Side-chain swaps in a minibinder against bacterial MsrA

The target, peptide methionine sulfoxide reductase MsrA: MFNFLKRRDLPTPTEALPGRSAPIPTAERHFINGRSLQPPYPDGMERAVFGLGCFWGAERKFWQMGDGVWITAAGYTAGLTPNPTYEEVCSGMTGHNEVVLVVFDPKTITYEDLLKTFWESHDPTQGMRQGNDAGTQYRSGIYVFGEDQRHAAEASKAAYSQALADRGYGPITTEILDAGPFYFAEDYHQQYLAKNPGGYCGLGGTGVTCQIGTGIAAE

The starting binder, 86 residues long: NEKEEKVKRVKEVFSEDFVRKMIKIYIQHEKRKGEKVDFKDFAEFLVENPPDDVGELNLSDEELYEIILEQYKDLFKEVVKEEESQ

The two are predicted to dock like this:
């Protein structure tokens, strides 16, 4: 169905919907592994936050990476409206991106492993859309916690940008920003494709391999 | 009769609960802009912001807009009145 009449630009602070002070109710436990979705997480875990299109397929990409991933959660970030609903985000009037929180054990899986999955799982050259999903909520984004993550994200973007250019793609449009508040999406969005095996999300990459792991090893 | 079936299908996808939510969102946005609410503008907003399963209807945006204009005016007025009384 057409979404080309949706907002194509982010709202200003005066345009953004007011939201609410209370968090939107969400799942208490991860559907697949039964772990608490909410913090606090076990000592030694780190967080990563990515936007790469529809968060149903995006969340699945990360939980399929294996035991180093503690939990995944669908949510909203990088916008203005506190505690938004799904419908508010989809209207384009919150500024929020659809994102996945990945809580991971860095002793088992690295942030660079997550970045490789991120880059290979979508087309990061599409601006304010992903595939057939048009809207600012589907933009490519990496929301970093601290300078180590920022440095890794920026280096990976540079490397992947070269690989894409060699294959005839345009420039990467991914934003890399310091992580702000993460707002959990509604319960029914959490692990949606596990709860609904017949469900669909057309998330797919460019077919271009991201070589950041080999670059690190070569140093 | 064909038209009646299309309207029934549209109402199943654009449930009353969904449409009420979208009217409230629309009113909040227009209010922050200092604009008056308008039913035709809302109908365009609703076509632009459909439920996820709108594709199952297999209707053009124009057909959907026309059905929305015919079917949701009273609900729009009701919700606007409710929001003004708060």
């Amino acid at each position: 169905m057409f979404n080309f009449l949706k907002r194509r630009d982010l709202p200003t602070p005066t345009e953004a919907l007011p939201g609410r002070s209370a968090p939107i109710p969400t799942a208490e436990r991860h559907f697949i592994n039964g772990r608490s979705l909410q913090p606090p997480y076990p000592d030694g875990m780190e967080r990563a936050v990515f936007g790469l299109g529809c968060f149903w397929g995006a969340e699945r990409k990360f939980w399929q990476m294996g035991d180093g991933v503690w939990i995944t959660a669908a949510g909203y970030t990088a916008g203005l409206t506190p505690n938004p609903t799904y419908e508010e985000v989809c209207s384009g009037m919150t500024g929020h991106n659809e994102v996945v929180l990945v809580v991971f054990d860095p002793k088992t899986i690295t942030y660079e492993d997550l970045l490789k999955t991120f880059w290979e799982s979508h087309d990061p050259t599409q601006g304010m859309r992903q595939g057939n999903d048009a809207g600012t909520q589907y933009r490519s984004g990496i929301y970093v916690f601290g300078e180590d993550q920022r440095h890794a994200a920026e280096a990976s973007k540079a490397a992947y940008s070269q690989a894409l250019a060699d294959r005839g793609y345009g420039p990467i449009t991914t934003e890399i920003l310091d992580a702000g508040p993460f707002y959990f999406a509604e319960d029914y969005h959490q692990q949606y494709l596990a709860k609904n095996p017949g469900g669909y999300c057309g998330l797919g990459g460019t077919g271009v391999t991201c070589q950041i792991g080999t670059g690190i090893a070569a140093e | 009769n064909e038209k009646e079936e299309k309207v029934k299908r549209v109402k199943e996808v654009f449930s009353e609960d969904f449409v009420r939510k979208m009217i409230k969102i629309y009113i909040q946005h227009e209010k922050r802009k200092g604009e008056k609410v308008d039913f035709k503008d809302f109908a365009e907003f609703l076509v632009e912001n459909p439920p996820d399963d709108v594709g199952e209807l297999n209707l053009s945006d124009e057909e959907l807009y026309e059905i929305i204009l015919e079917q949701y005016k009273d609900l729009f007025k009701e919700v606007v009145k409710e929001e003004e009384s708060q």

The site on MsrA combines loops with a helical patch. At the start, binder helix 2 lies against target Glu87, Glu88 and Met93 and reaches the stretch from Pro13 to Pro18. Helix 3 meets target Ser91, Met93 and Leu5, the following loop meets Tyr86, and helix 4 meets Phe2.

All structures and binding effects here are predicted, and none is measured. Each candidate is made from the best design so far, called the reference, and compared with it.

1. M22L/E48S changes binder Met22, which rests on target Glu87 from helix 2, and binder Glu48, which touches target Leu5 from helix 3. Does the pair weaken or strengthen the association? Result: it is predicted to weaken it greatly, and the starting design remains the reference. No reliable bound arrangement emerges, so contacts cannot show which swap is responsible.

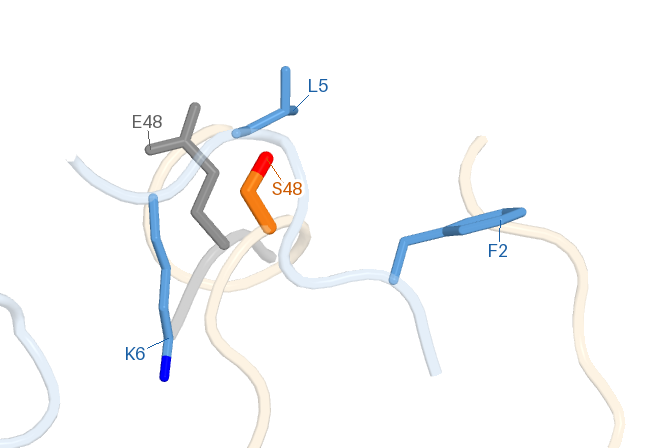
E48S laid onto the reference pose near target Phe2, Leu5 and Lys6, with the old side chain gray, the new one orange and target residues blue. Here and below, any dashes link polar atoms that lie close in one sampled model; the text counts only contacts that most of the models share.

2. Binder Phe45, in helix 3, lies against target Ser91 and Met93. Is F45Q harmful or helpful to the complex? Result: very helpful in the prediction, and this candidate becomes the reference. Gln45 has no lasting target contact, but the binder shifts. Its Phe18 now meets target Tyr86, while its Lys21 and, less favorably, Asp17 approach target Glu87. Binder Arg32 loses hydrogen bonds to the target backbone at Pro13 and Thr14, along with its packing on Ala16. Removing the bulky ring may let the whole binder settle better.

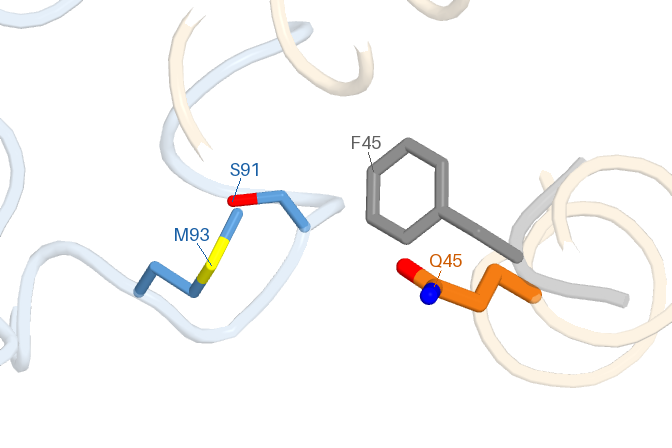
F45Q beside target Ser91 and Met93.

3. D52W replaces binder loop residue Asp52, which nestles among target Cys54, Trp56, Tyr86 and Tyr138, close to Glu98, and hydrogen-bonds to both tyrosines. Is this candidate a poorer binder than the reference? Result: yes, it is predicted to be far poorer. The pose moves, Trp52 finds no stable partner, and binder Asp53 leaves target Trp56. The indole is probably too large for this pocket and cannot reproduce the carboxylate's bonds.

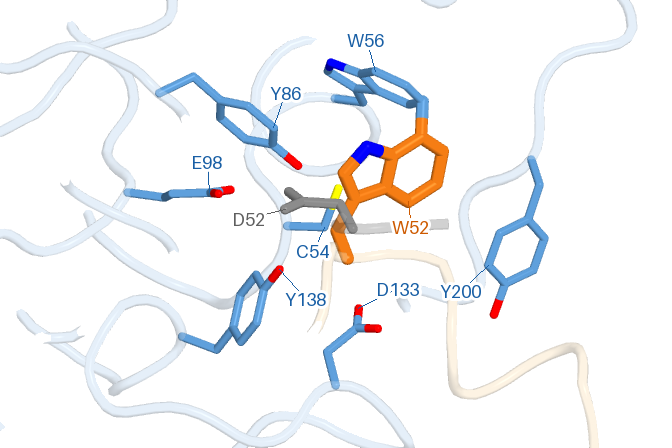
D52W with target residues including Cys54, Trp56, Tyr86 and Tyr138.

4. Binder Glu56, in a loop, touches target Tyr200 and hydrogen-bonds to its backbone, while binder Leu64 in helix 4 has no regular target partner. What is the expected binding outcome of E56M/L64I? Result: probably improved binding, and both swaps join F45Q in the reference. Met56 lies on Tyr200 without the hydrogen bond, Ile64 stays out of contact, and binder Arg32 regains its bond to target Thr14. Methionine may suit the aromatic ring, or isoleucine may adjust the binder's own packing; the credit cannot be divided.

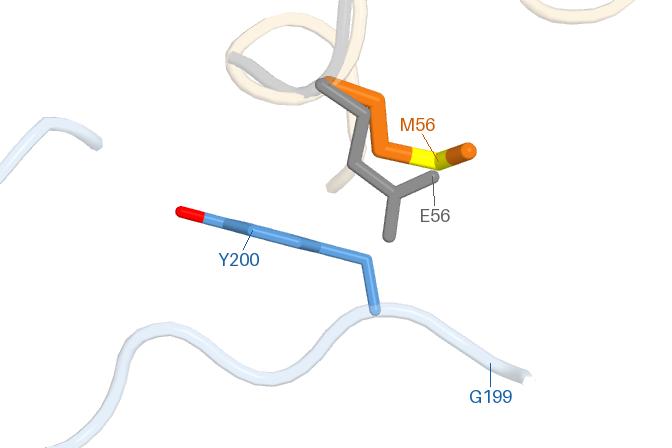
E56M beside target Gly199 and Tyr200.

5. Binder Glu44, in helix 3, leans on target Phe2. Would E44A count as an affinity-maturing swap? Result: no, predicted affinity stays about flat, and the reference stands. Ala44 only grazes Phe2, which suggests that this contact contributes little.

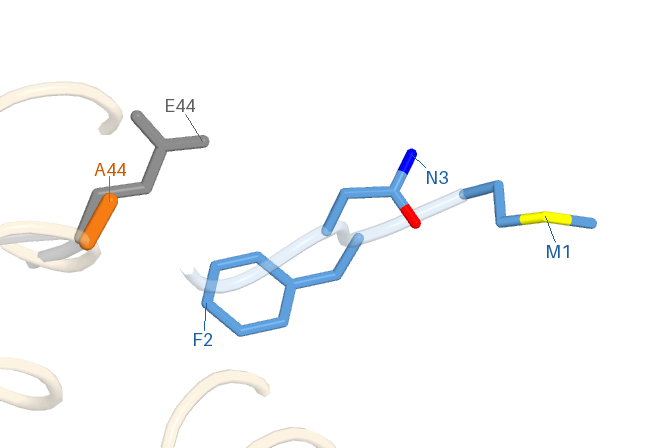
E44A near target Met1, Phe2 and Asn3.

6. E48Q removes the charge from binder Glu48, the helix 3 neighbor of target Leu5. Does it weaken or strengthen the association? Result: it does neither appreciably, as modelled, and is not kept. Gln48 touches target Phe4 and Leu5, hydrogen-bonds to the Leu5 backbone, and bonds through its own backbone to target Lys6. Extra contacts with this possibly mobile end of the target seem to bring little net benefit.

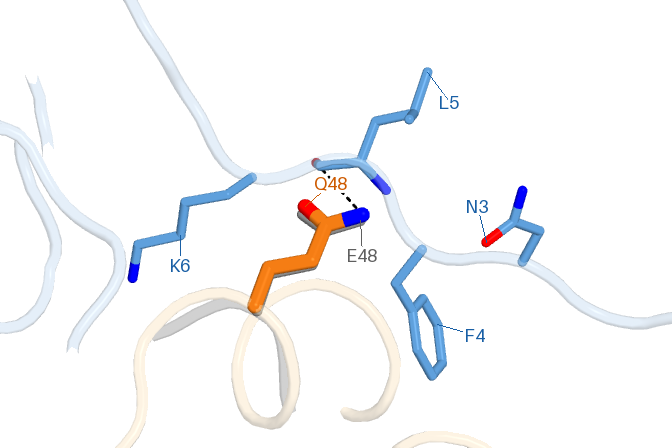
E48Q alongside target Asn3, Phe4, Leu5 and Lys6.

7. In the reference, binder Met22 in helix 2 fits against target Glu87 and Ser91. Is M22R harmful or helpful to the complex? Result: predicted to be very harmful. The binder can no longer be placed with confidence. Although arginine could in principle pair with Glu87, a plausible reading is that this spot cannot accommodate a longer, charged side chain.

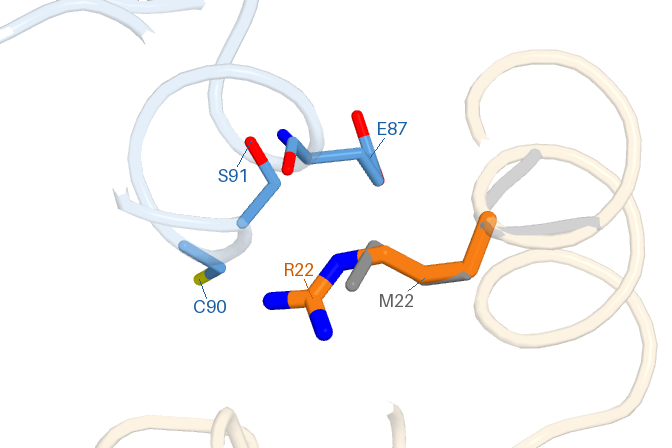
M22R laid onto the reference pose, with target Glu87, Cys90 and Ser91.

8. K21E/D53N alters binder Lys21, which touches target Glu87 from helix 2, and binder loop residue Asp53, which touches target Trp56. Is this candidate a poorer binder? Result: no, it is computed to be roughly equivalent, and the reference stays. Glu21 still meets Glu87, binder Asp17 is no longer close to that like charge, and Asn53 reaches target Tyr200 as well as Trp56. A positive charge at binder position 21 appears dispensable, though the swaps could offset each other.

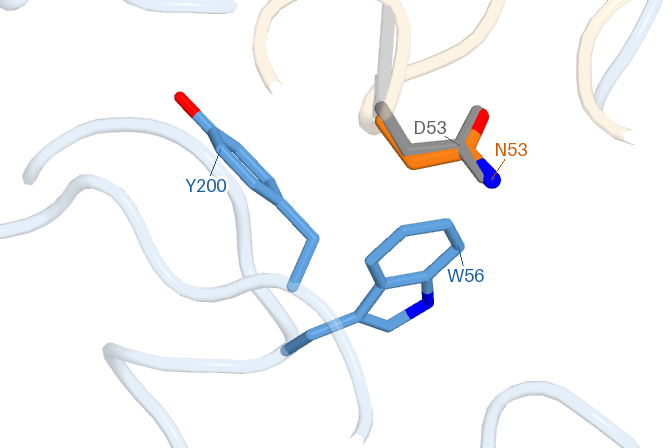
D53N with target Trp56 and Tyr200.

9. Binder Ser15 sits in a loop with no persistent target contact, and binder Asp53 rests on target Trp56. What is the expected outcome of S15T/D53N? Result: probably unchanged binding, so neither swap is carried forward. Thr15 also lacks a partner, and Asn53 again adds target Tyr200. Two level outcomes with asparagine suggest that position 53 does not need its charge.

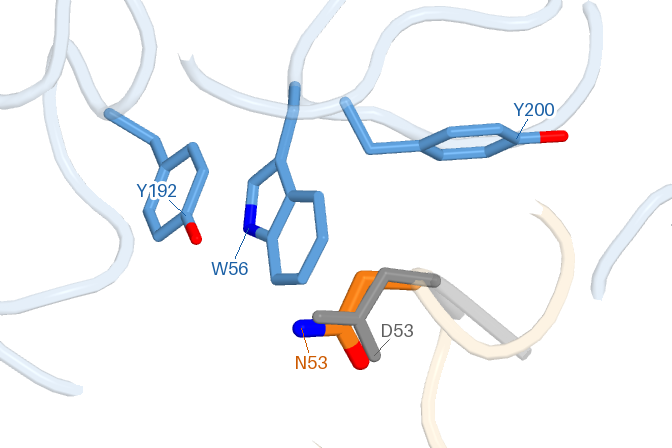
D53N near target Trp56, Tyr192 and Tyr200.

10. D52H/Y65F changes binder Asp52, the loop partner of target Tyr86 and Tyr138, and binder Tyr65, which lies on target Phe2 and Phe4 from helix 4. Would the pair mature affinity? Result: no, it erodes predicted affinity. Phe65 keeps both aromatic contacts. His52 adds a contact with target Phe55 and a hydrogen bond to Glu98, but its side chain bonds to neither tyrosine. That loss is a likely cause, although this pair alone cannot establish it.

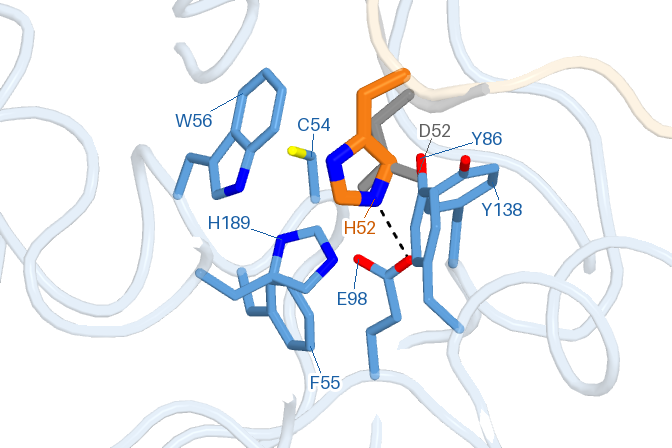
D52H among target residues including Phe55, Tyr86, Glu98 and Tyr138.

11. Y65L removes the binder's helix 4 ring that meets target Phe2 and Phe4. Does it weaken or strengthen the association? Result: neither; predicted binding is about the same, and Tyr65 is retained. Leu65 makes no consistent contact with the target, so this aromatic cluster is apparently not a major support.

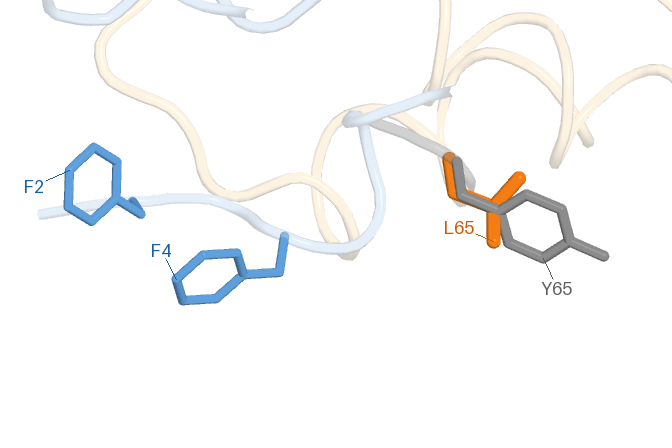
Y65L with target Phe2 and Phe4.

12. Binder Arg32, in helix 2, hydrogen-bonds to the target backbone at Thr14 and Ala16, and binder loop residue Met56 lies on target Tyr200. Is R32M/M56E harmful or helpful? Result: very harmful, by the prediction, with no dependable pose. Methionine cannot donate arginine's hydrogen bonds, and earlier designs docked with Glu56, so suspicion falls on R32M. However, M56E also undoes part of candidate 4 and may share the blame.

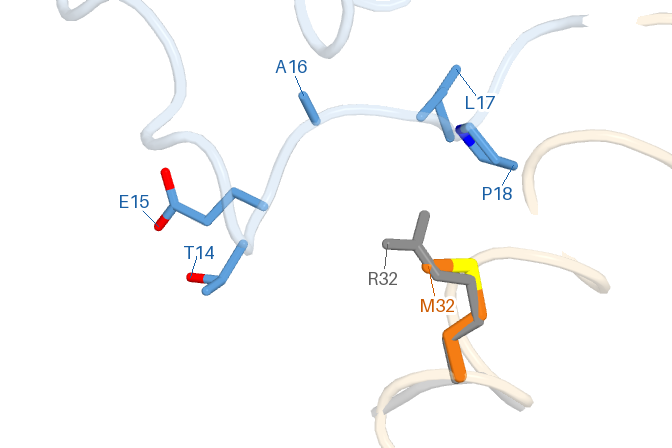
R32M laid onto the reference pose, beside target Thr14 through Pro18.

13. K21H/D52M replaces binder Lys21, on helix 2 next to target Glu87, and binder Asp52, in the pocket lined by target Tyr86 and Tyr138. Is this candidate a poorer binder? Result: yes, a far poorer one in the prediction. Its placement is too uncertain for contacts to be read. Methionine's inability to match the aspartate's hydrogen bonds would fit the other swaps at 52, but His21 may contribute.

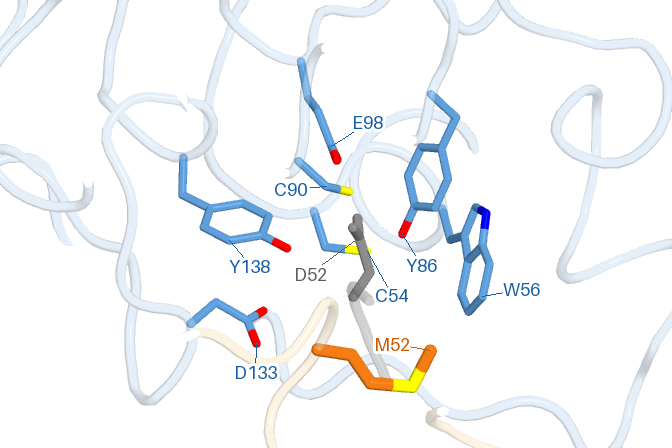
D52M with target residues including Cys54, Trp56, Tyr86 and Tyr138.

14. Binder Met22 contacts target Glu87 and Ser91 from helix 2, and binder Asp53 contacts target Trp56 from the loop. What is the expected outcome of M22L/D53M? Result: probably much diminished binding. Both new side chains keep those partners. Binder Lys21 even gains a salt bridge to target Glu87, binder His29 meets target Leu17, and the binder's Pro50 backbone bonds to target Tyr138. These contacts do not explain the drop. M22L also appears in candidate 1, which casts doubt on branched leucine here without isolating it.

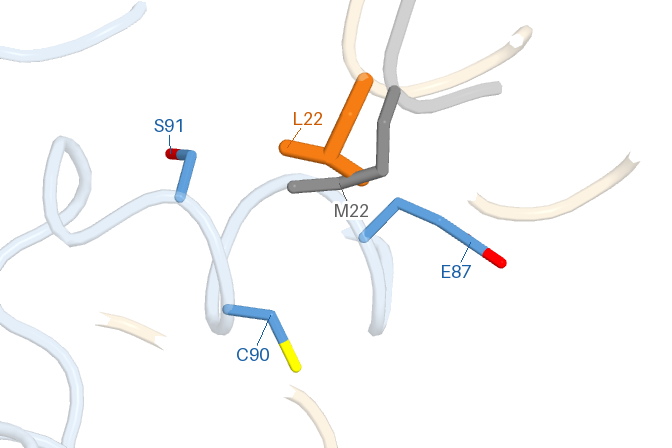
M22L against target Glu87, Cys90 and Ser91.

15. Binder loop residue Pro51 only brushes target Tyr86, Cys90 and Tyr138. Would P51G be an affinity-maturing swap? Result: no, it sharply erodes computed affinity. Gly51 makes the same faint contacts, and binder Lys21 forms a salt bridge with target Glu87. Proline restricts the backbone whereas glycine frees it, so the cost may come from loosening the loop that presents Asp52.

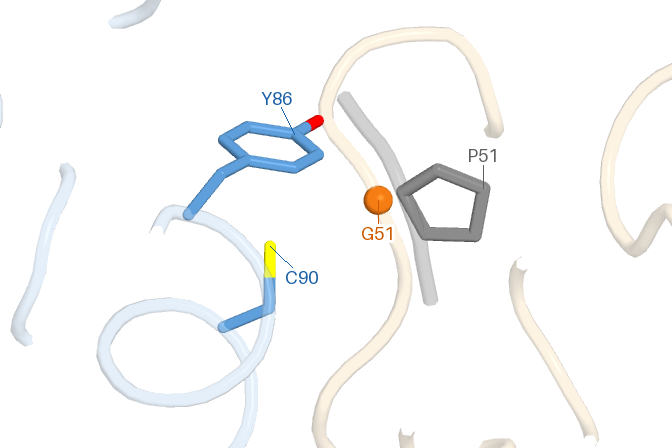
P51G near target Tyr86 and Cys90.

16. D52H, now alone, replaces the binder's loop aspartate that bonds to target Tyr86 and Tyr138. Does it weaken or strengthen the association? Result: it greatly weakens the modelled association. His52 keeps the backbone bond to Tyr86, touches target Phe55 and bonds to Glu98, but both side-chain bonds to the tyrosines disappear. They seem to matter more than relieving the charge repulsion with Glu98. The milder loss in candidate 10 hints that Y65F compensates somewhat, though its contacts do not show how.

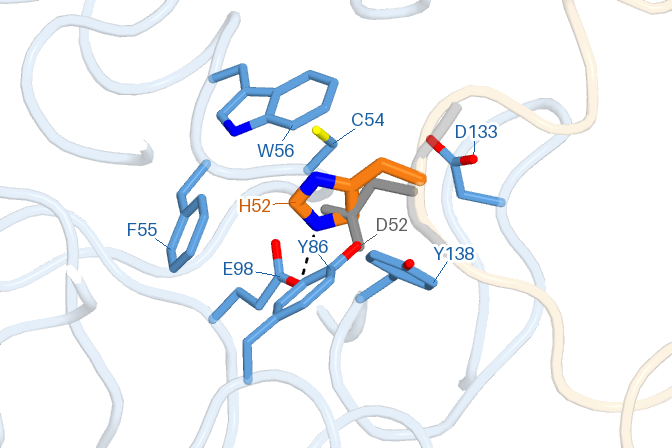
D52H with target residues including Phe55, Trp56, Tyr86, Glu98 and Tyr138.

17. E48M/P50R changes binder Glu48, on helix 3 against target Leu5, and binder loop residue Pro50, which skims target Cys90 and Tyr138. Is this candidate a poorer binder? Result: yes, it is expected to be much poorer. Met48 makes only glancing contacts. Arg50 hydrogen-bonds to the target's Asn132 backbone and, through its own backbone, to Gln137 and Tyr138, but sits near the positive target Arg129. Gains elsewhere, including the salt bridge from binder Lys21, do not rescue it. Repulsion or loss of the proline could be responsible, as could Met48.

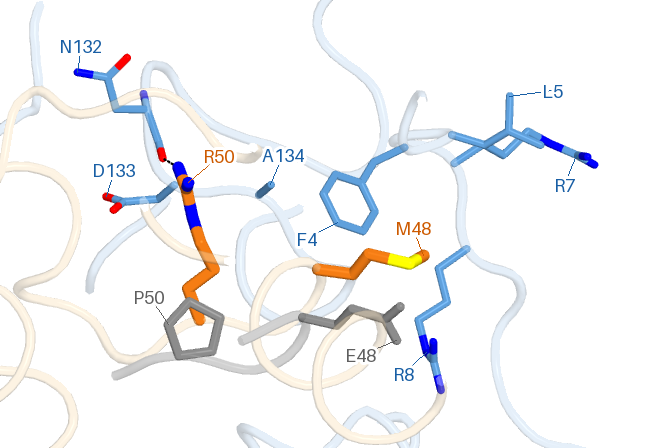
E48M/P50R with target residues including Phe4, Leu5, Asn132 and Ala134.

18. P50T changes only that binder proline, with its light touch on target Cys90 and Tyr138. Is this candidate a poorer binder than the reference? Result: yes, predicted binding is far poorer. Thr50 hydrogen-bonds to target Ala134 and Tyr138, and the binder's Lys21 salt bridge appears again. Binder Asp52 gains a backbone bond to Tyr138 but stops packing against it. Since an uncharged replacement also fares badly, proline's control of the loop shape is the likelier common factor.

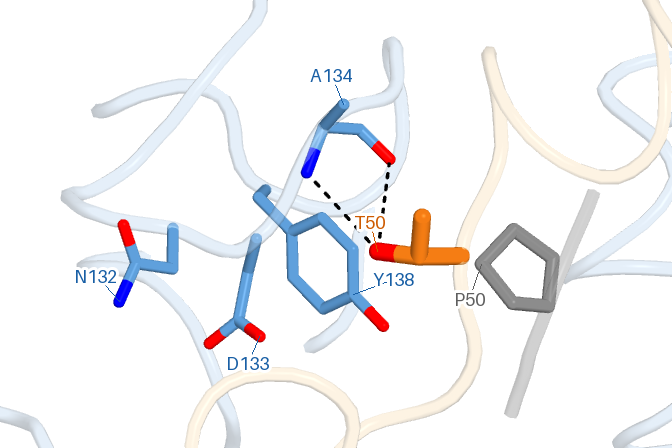
P50T near target Asn132, Asp133, Ala134 and Tyr138.

The best design overall is candidate 4, carrying F45Q/E56M/L64I. It is predicted to bind far better than the start, and its interface is modelled with confidence.

Its sequence: NEKEEKVKRVKEVFSEDFVRKMIKIYIQHEKRKGEKVDFKDFAEQLVENPPDDVGMLNLSDEEIYEIILEQYKDLFKEVVKEEESQ

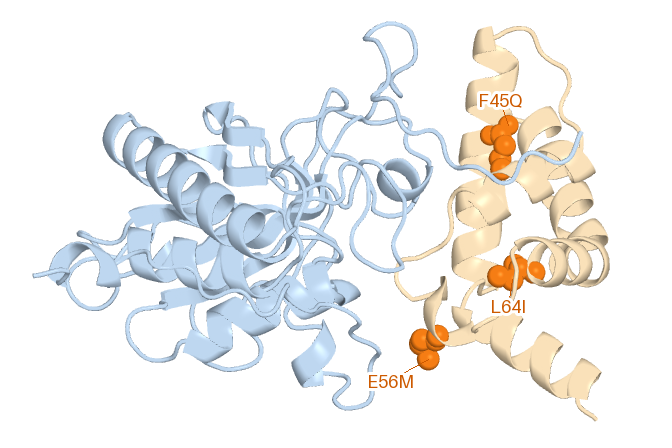
The final complex, with the target pale blue, the binder pale orange and the side chains that differ from the start as orange spheres.

Against this target, the predictions favor a small hydrogen-bonding aspartate at binder position 52, set among target Cys54, Trp56, Tyr86 and Tyr138, with Pro50 and Pro51 probably holding it in place. On helix 2 they favor flexible, uncharged Met22 against target Glu87 and Ser91 and, less certainly, Arg32 donating hydrogen bonds to the target backbone. Position 45 does better with polar glutamine than with phenylalanine, and Met56 on target Tyr200 is favored in combination with Ile64.

Binder positions 44, 48 and 65 tolerate alanine, glutamine and leucine respectively, and Glu21 and Asn53 are tolerated together. The predictions argue against larger side chains at 52, arginine at 22 and replacing either proline, and they suggest caution with leucine at 22. They also give no reason to chase contacts for their own sake: every candidate that gains the salt bridge from binder Lys21 to target Glu87 is still predicted to bind far worse.